Side-chain swaps in an antibody Fv against a sulfur carrier protein

The target was the molybdopterin synthase sulfur carrier subunit from Pseudomonadota.

Target sequence (residues cited without a prefix): MARVVSISSKVRDLTGGLDAFDVEAATVRGLIRALEAKFPGLGDLVENEMSLAIDGEIHQDAMLEPLSPGSEVVLIPRISGG

Starting Fv (heavy chain H: and light chain L:, each numbered sequentially): VH: EVQLVQSGAEVKKPGASVKVSCKASGYTFTSYLMHWVRQAPGQGLEWIGGIGLKYGKPFYRRKFQGRVTMTADTSTSTVYMELSSLRSEDTAVYYCAREDWRRIKFDYWGQGTLVTVSS VL: DVQVTQSPSSLSASVGDRVTITCRSSESVQDSNGIDLLSWYLHKPGKAPQLLIYEASTRASGVPDRFSGSGSGTDFTLTISSLQPEDFATYYCQQSYGTASTFGQGTKVEIK

The two are predicted to dock like this:
Amino acid sequence: MARVVSISSKVRDLTGGLDAFDVEAATVRGLIRALEAKFPGLGDLVENEMSLAIDGEIHQDAMLEPLSPGSEVVLIPRISGG
Amino acid sequence: EVQLVQSGAEVKKPGASVKVSCKASGYTFTSYLMHWVRQAPGQGLEWIGGIGLKYGKPFYRRKFQGRVTMTADTSTSTVYMELSSLRSEDTAVYYCAREDWRRIKFDYWGQGTLVTVSS
Amino acid sequence: DVQVTQSPSSLSASVGDRVTITCRSSESVQDSNGIDLLSWYLHKPGKAPQLLIYEASTRASGVPDRFSGSGSGTDFTLTISSLQPEDFATYYCQQSYGTASTFGQGTKVEIK
């Protein structure tokens, strides 16, 4: 189980107000697929507009990264224009 | 009309390096992942690793960690794989393969690049 | 790594035969959505591998109806209902649930 955390209002809109929840996945792309199935629109939001902090390390383009049991994944809005 | 076109065959000596290219066309390059898979003579398919194409972040199979480097050039829609410290058992056909990560399937493959390592 | 093992390693069959090939994984390849991340490929010498089946049972676009996939969790089967001359090839299963994607050792289908 990975613990997913976000304070984004866009995430709350899709989760019905949840800031944190658990998801089972072995890889980041598996996590994103599970998020989309659980909360329609969330997988797309994460892919297109967010970065992931996995156990405190910020990742962009992390689709192939493994997740450990008990990993914490924080969904962070991407800053465009860089 | 998705196409993956790989660079030509290579002959190398043990200890050398080889860099194989895979040029993609017919789709949005950064919306998919790219993987490298090889087949040694008389053997099955062996996954080497993959690369995310928005920022060029690779992930390698542990067996190849330290010998393989995967990079991407989004301006030319090209992925590269470099394998160093070549040994005779690295003789194989090397394929690039596109992954549709939403279904986690390798739906399009390059034509293959034969790399021969001989003394 | 999740390992997959195919059976048989080779087989001989005649045109029109029903052929079955099995694939077993060392652990479940089913994701939390209940989808089995198991694919089947056809590979002929000198050609690129061709995707036949993904998600255990979904035929890829353009793949003839004679190819079907079944199974779940750890045990999977590819069935060719009526073997055609163009079906002589080596077949591979692939799991992509784990961090390392892995292929079975292959099943060579030869004409009798």

Nothing was measured at the bench; all structures and effects on binding were computed predictions.

1. The swap of T to F at position L:99 was predicted to stabilize the complex, and this mutant became the running best. Threonine had only grazed T27 and P66, whereas phenylalanine packed against P66. The larger nonpolar side chain probably covered the proline better, although H:F59 left P66 for E65 and hydrogen bonds to E47 and Q60 were lost.

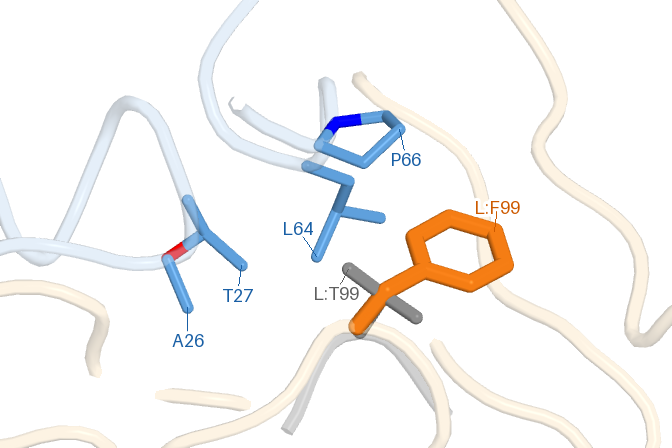
T to F at position L:99, with the old side chain gray, the new one orange, and target residues A26, T27, L64 and P66 blue. Here and below, any dashes link polar atoms that lie close in one sampled model; the text goes by what most predictions agree on, which may be fewer bonds.

2. This mutant combined L to I at position H:33, Y to N at H:55, R to A at H:102 and S to T at L:96. It greatly underperformed the running best in silico and was dropped. No reliable pose emerged. Alanine could not have kept the salt bridges from H:R102 to D44 and E47, but no individual swap could be blamed.

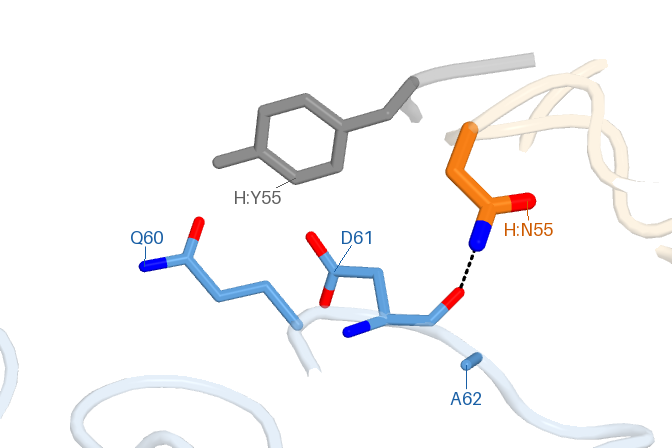
Y to N at position H:55, near Q60, D61 and A62.

3. Together, Y to K at position H:55, F to Y at H:59, I to T at L:35 and S to P at L:101 outperformed the running best in silico and were carried forward. H:K55 retained the contacts with Q60 and D61 and added a hydrogen bond to Q60. H:Y59 still lay against L64 and E65, now hydrogen bonding to E65. These polar contacts plausibly helped, since both light-chain positions made little contact before or after, but their effects were not isolated.

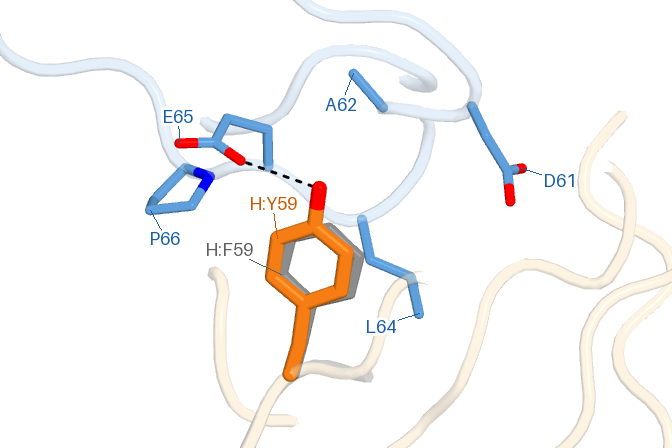
F to Y at position H:59, near D61, L64, E65 and P66.

4. Swapping I to L at position H:104, D to L at L:31 and N to E at L:33 was predicted to stabilize the complex, giving a new running best. H:L104 added G30 to its contacts with R29 and R33. L:L31 traded a salt bridge to R33 for packing across A25, G30, R33 and A34, while L:E33 gave up a hydrogen bond to the R33 backbone and rested on A37. Nearby, L:S32 paired its backbone with that of E24. Alanine and glycine offer a shallow surface that nonpolar side chains can cover, which may explain the joint gain.

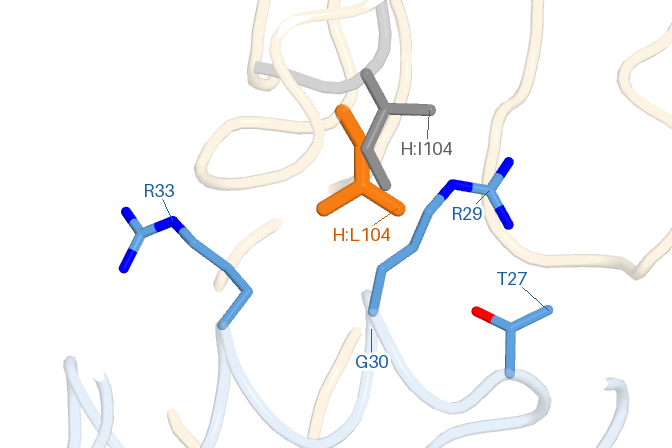
I to L at position H:104, beside T27, R29, G30 and R33.

5. A mutant carrying L to K at position H:33, Y to N at H:59 and Y to R at L:97 was predicted to destabilize the complex severely and was discarded. It could not be placed with confidence. The original residues had covered M63 to E65 and E24 to A26, so lost packing was a possible cause.

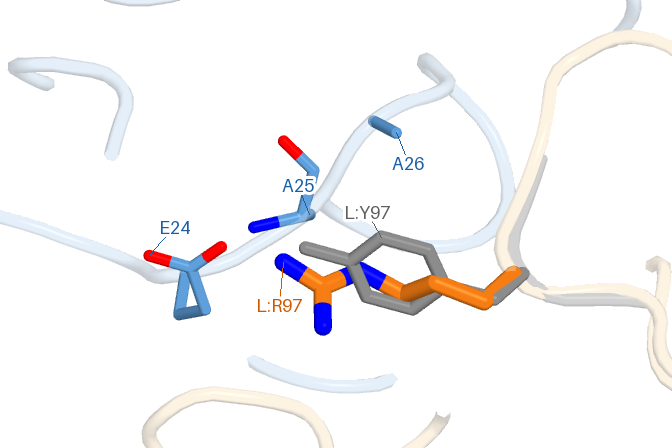
Y to R at position L:97, overlaid on the earlier design's pose beside E24, A25 and A26.

6. With Y to F at position H:59, W to R at H:101 and F to T at L:99, the Fv underperformed by a wide margin in silico, and the running best stood. H:R101 formed a salt bridge with E47 and still touched M63, but lacked tryptophan's packing on R29 and I32. H:F59 lost the E65 hydrogen bond, while L:T99 still met P66. The new charge pair apparently could not offset the combined losses.

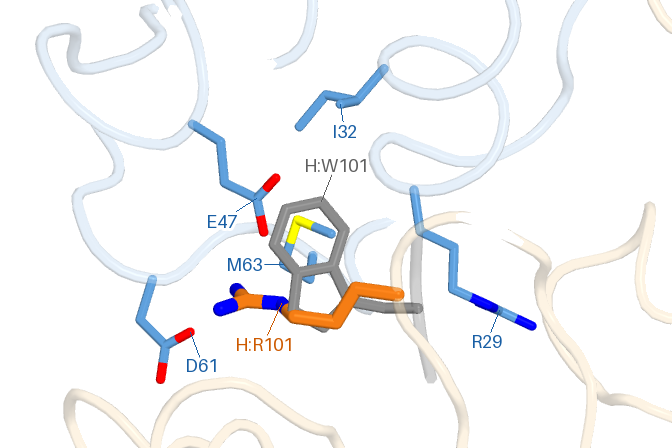
W to R at position H:101, among R29, I32, E47 and M63.

7. The swaps R to K at position H:103, L to Q at H:104, L to I at L:31 and E to D at L:55 left predicted stability about the same and were not kept. All four positions still contacted R33, and L:D55 preserved the salt bridge. Packing on A25 and G30 and the L:S32 hydrogen bonds to E24 disappeared, perhaps balanced by new backbone hydrogen bonds from H:R102 and H:K103 to R33.

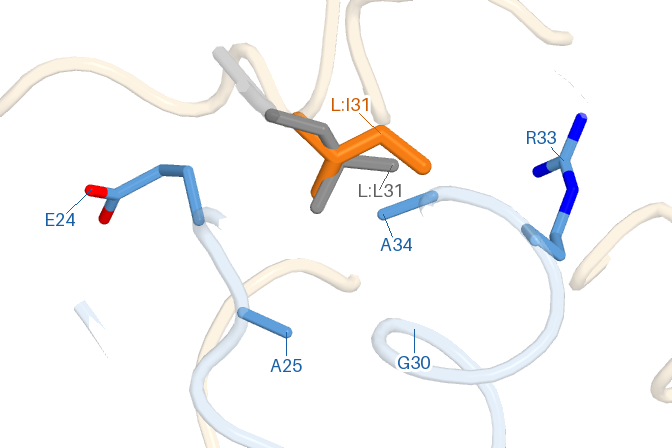
L to I at position L:31, facing A25, G30, R33 and A34.

8. On its own, L to R at position L:31 was predicted to destabilize the complex greatly, so leucine stayed. Arginine lost the packing on A25, G30 and A34 and brought a positive charge close to R33. Neighboring L:S32 also let go of V23 and E24. Because mutant 7 had tolerated that last change, poorer coverage and charge repulsion seemed the likelier causes.

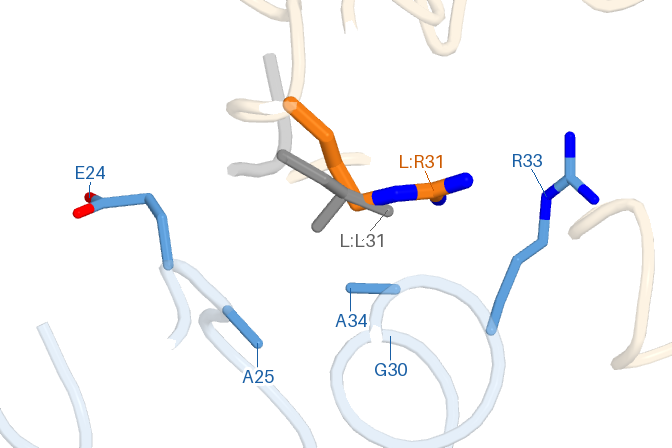
L to R at position L:31, facing A25, G30, R33 and A34.

9. The combination of L to I at position H:33, Y to N at H:59 and L to M at L:31 underperformed in silico and was set aside. H:I33 kept both M63 and L64, but H:N59 lost its packing and hydrogen bond with E65, and L:M31 no longer reached A25. Either loss might have contributed.

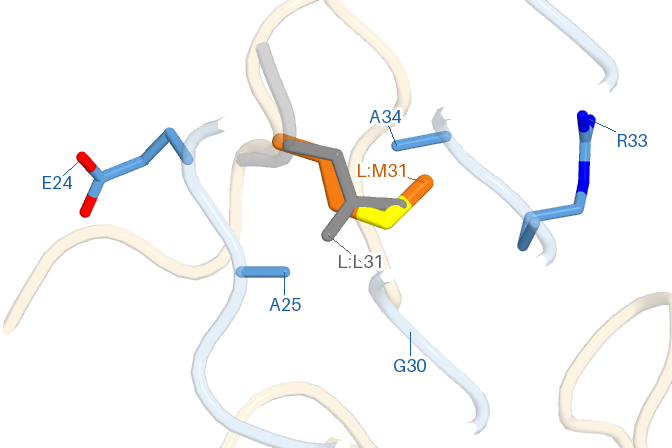
L to M at position L:31, near A25, G30, R33 and A34.

10. Swapping K to Q at position H:55 made little difference in silico, and lysine was retained. Glutamine lost the hydrogen bond to Q60 but preserved the packing on Q60 and D61 and the backbone hydrogen bond to D61. The positive charge and the Q60 bond therefore appeared dispensable.

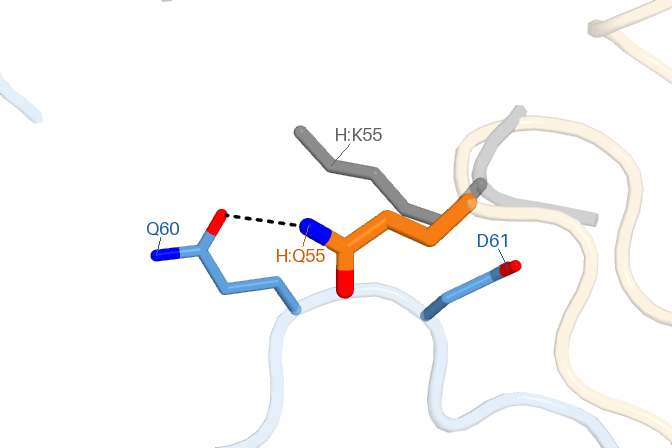
K to Q at position H:55, beside Q60 and D61.

11. The mutant with I to R at position H:51 performed about as well as the running best in silico and did not replace it. Both side chains merely brushed L64, which probably explained why so large a chemical change mattered so little.

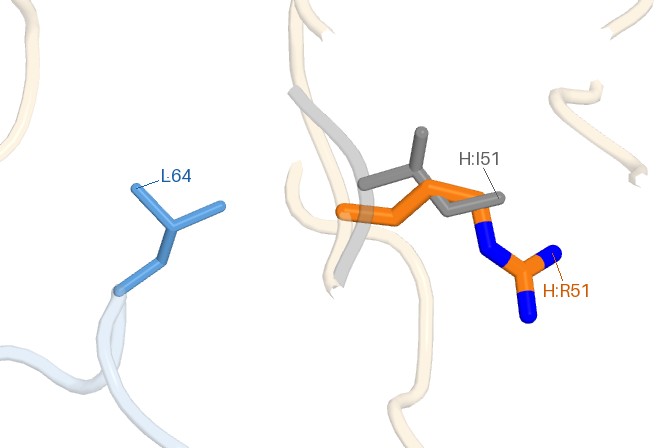
I to R at position H:51, near L64.

12. Introducing Y to S at position H:59, W to Y at H:101 and L to Y at L:31 was predicted to destabilize the complex sharply, and none was kept. H:S59 lost E65, and H:Y101 lost I32 while gaining a hydrogen bond to E47. L:Y31 left R33, reached E24 and bonded to the A26 backbone, as L:S32 and L:Y97 lost contacts nearby. The added hydrogen bonds apparently did not repay the disturbed packing.

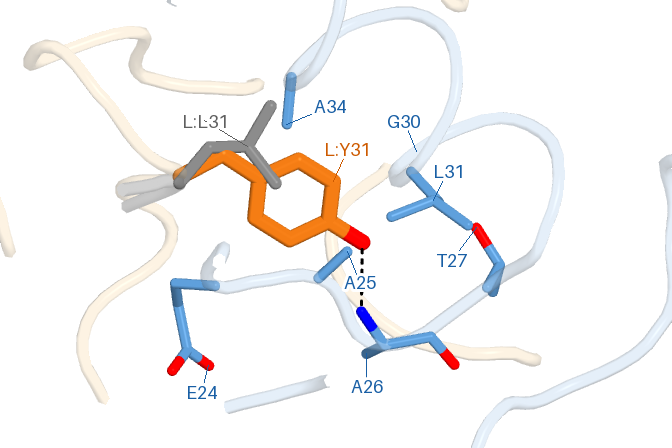
L to Y at position L:31, among E24, A25, A26, G30 and A34.

13. The swaps K to Y at position H:55, Y to F at H:59 and L to D at L:31 restored three starting residues. This mutant heavily underperformed in silico and was dropped. H:Y55 matched lysine's contacts, but H:F59 lacked the E65 hydrogen bond, and L:D31 only skimmed the target without regaining its R33 salt bridge. The latter two swaps were thus the stronger suspects, although H:K54 also lost its hold on D61.

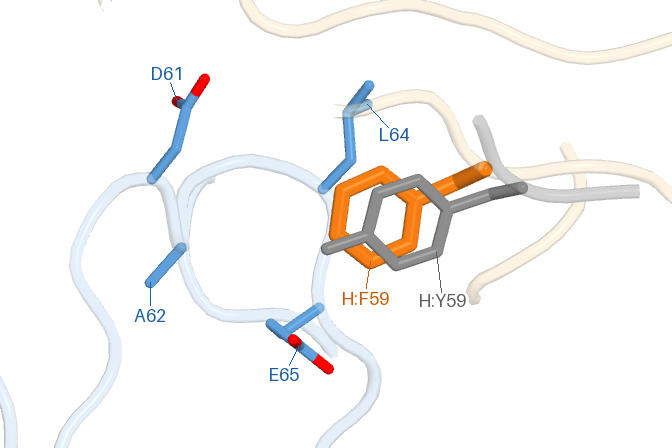
Y to F at position H:59, near D61, A62, L64 and E65.

14. For Y to K at position H:59, E to Y at L:55, Y to L at L:97 and F to L at L:99, the prediction was a strongly destabilized complex, leaving the running best unchanged. The pose was too uncertain to interpret. Tyrosine could not have reproduced the salt bridge from L:E55 to R33, and three aromatic contact residues had been replaced at once.

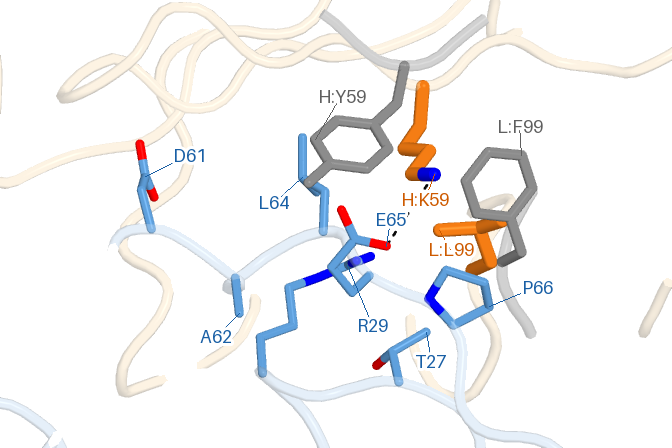
Y to K at position H:59 and F to L at L:99, near T27, L64, E65 and P66.

15. A mutant with K to H at position H:55, Y to K at H:59, L to R at L:31 and P to Y at L:101 underperformed severely in silico and was rejected. H:H55 lost Q60 and L:R31 lost A25, whereas H:K59 gained a salt bridge to E65 and L:Y101 a hydrogen bond and packing with R29. Arginine at L:31, costly by itself in mutant 8, may have outweighed those additions.

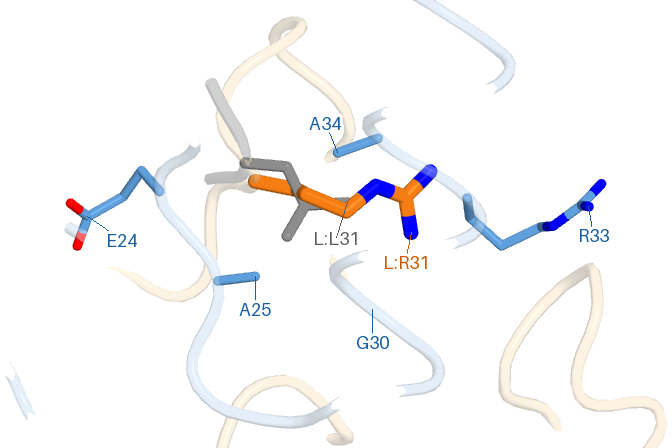
L to R at position L:31, with E24, A25, G30, R33 and A34.

16. The swap of F to I at position L:99 was predicted to be roughly neutral, and phenylalanine remained. Isoleucine also packed against P66, suggesting that nonpolar bulk sufficed there without an aromatic ring.

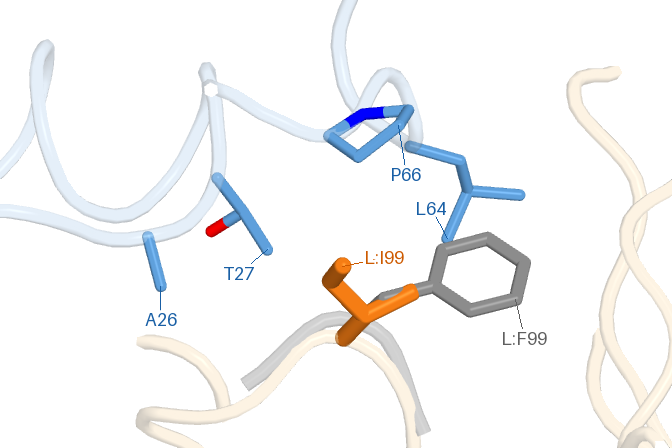
F to I at position L:99, near A26, T27, L64 and P66.

The overall best was mutant 4, which included the swaps from mutants 1 and 3. It far outperformed the starting Fv in silico, and its interface was predicted with confidence.

Final sequence: VH: EVQLVQSGAEVKKPGASVKVSCKASGYTFTSYLMHWVRQAPGQGLEWIGGIGLKKGKPYYRRKFQGRVTMTADTSTSTVYMELSSLRSEDTAVYYCAREDWRRLKFDYWGQGTLVTVSS VL: DVQVTQSPSSLSASVGDRVTITCRSSESVQLSEGTDLLSWYLHKPGKAPQLLIYEASTRASGVPDRFSGSGSGTDFTLTISSLQPEDFATYYCQQSYGFAPTFGQGTKVEIK

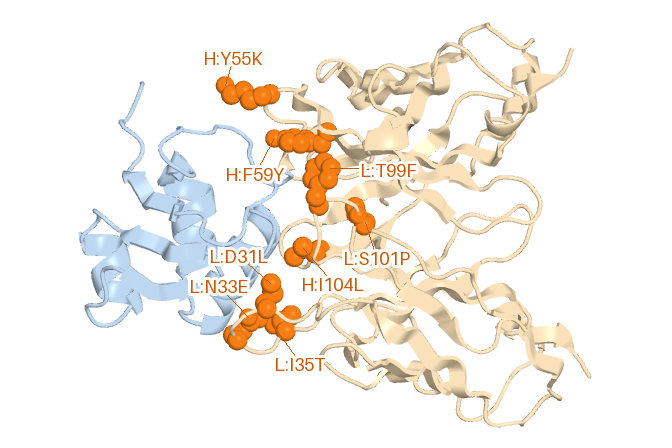
The final complex, with the target pale blue, the binder pale orange and side chains that differ from the start as orange spheres.

The predictions favored nonpolar coverage of two target patches: leucine at L:31 over A25, G30, R33 and A34, and phenylalanine or isoleucine at L:99 against P66. Combined swaps gave less direct support to H:W101 across R29, I32, E47 and M63, and to H:Y59, which both packed on L64 and hydrogen bonded to E65.

The favored interface also kept H:L33 on M63 and L64, H:L104 on R29, G30 and R33, and L:Y97 along E24 to A26. Acidic H:E99 and L:E55 paired with R29 and R33, and basic H:K57 and H:R102 with E65 and E47, though none was tested alone. H:51 accepted arginine and H:55 glutamine. The predictions most clearly disfavored arginine at L:31, next to the target's R33, and also disfavored combinations that traded broad aromatic packing for a new hydrogen bond or salt bridge.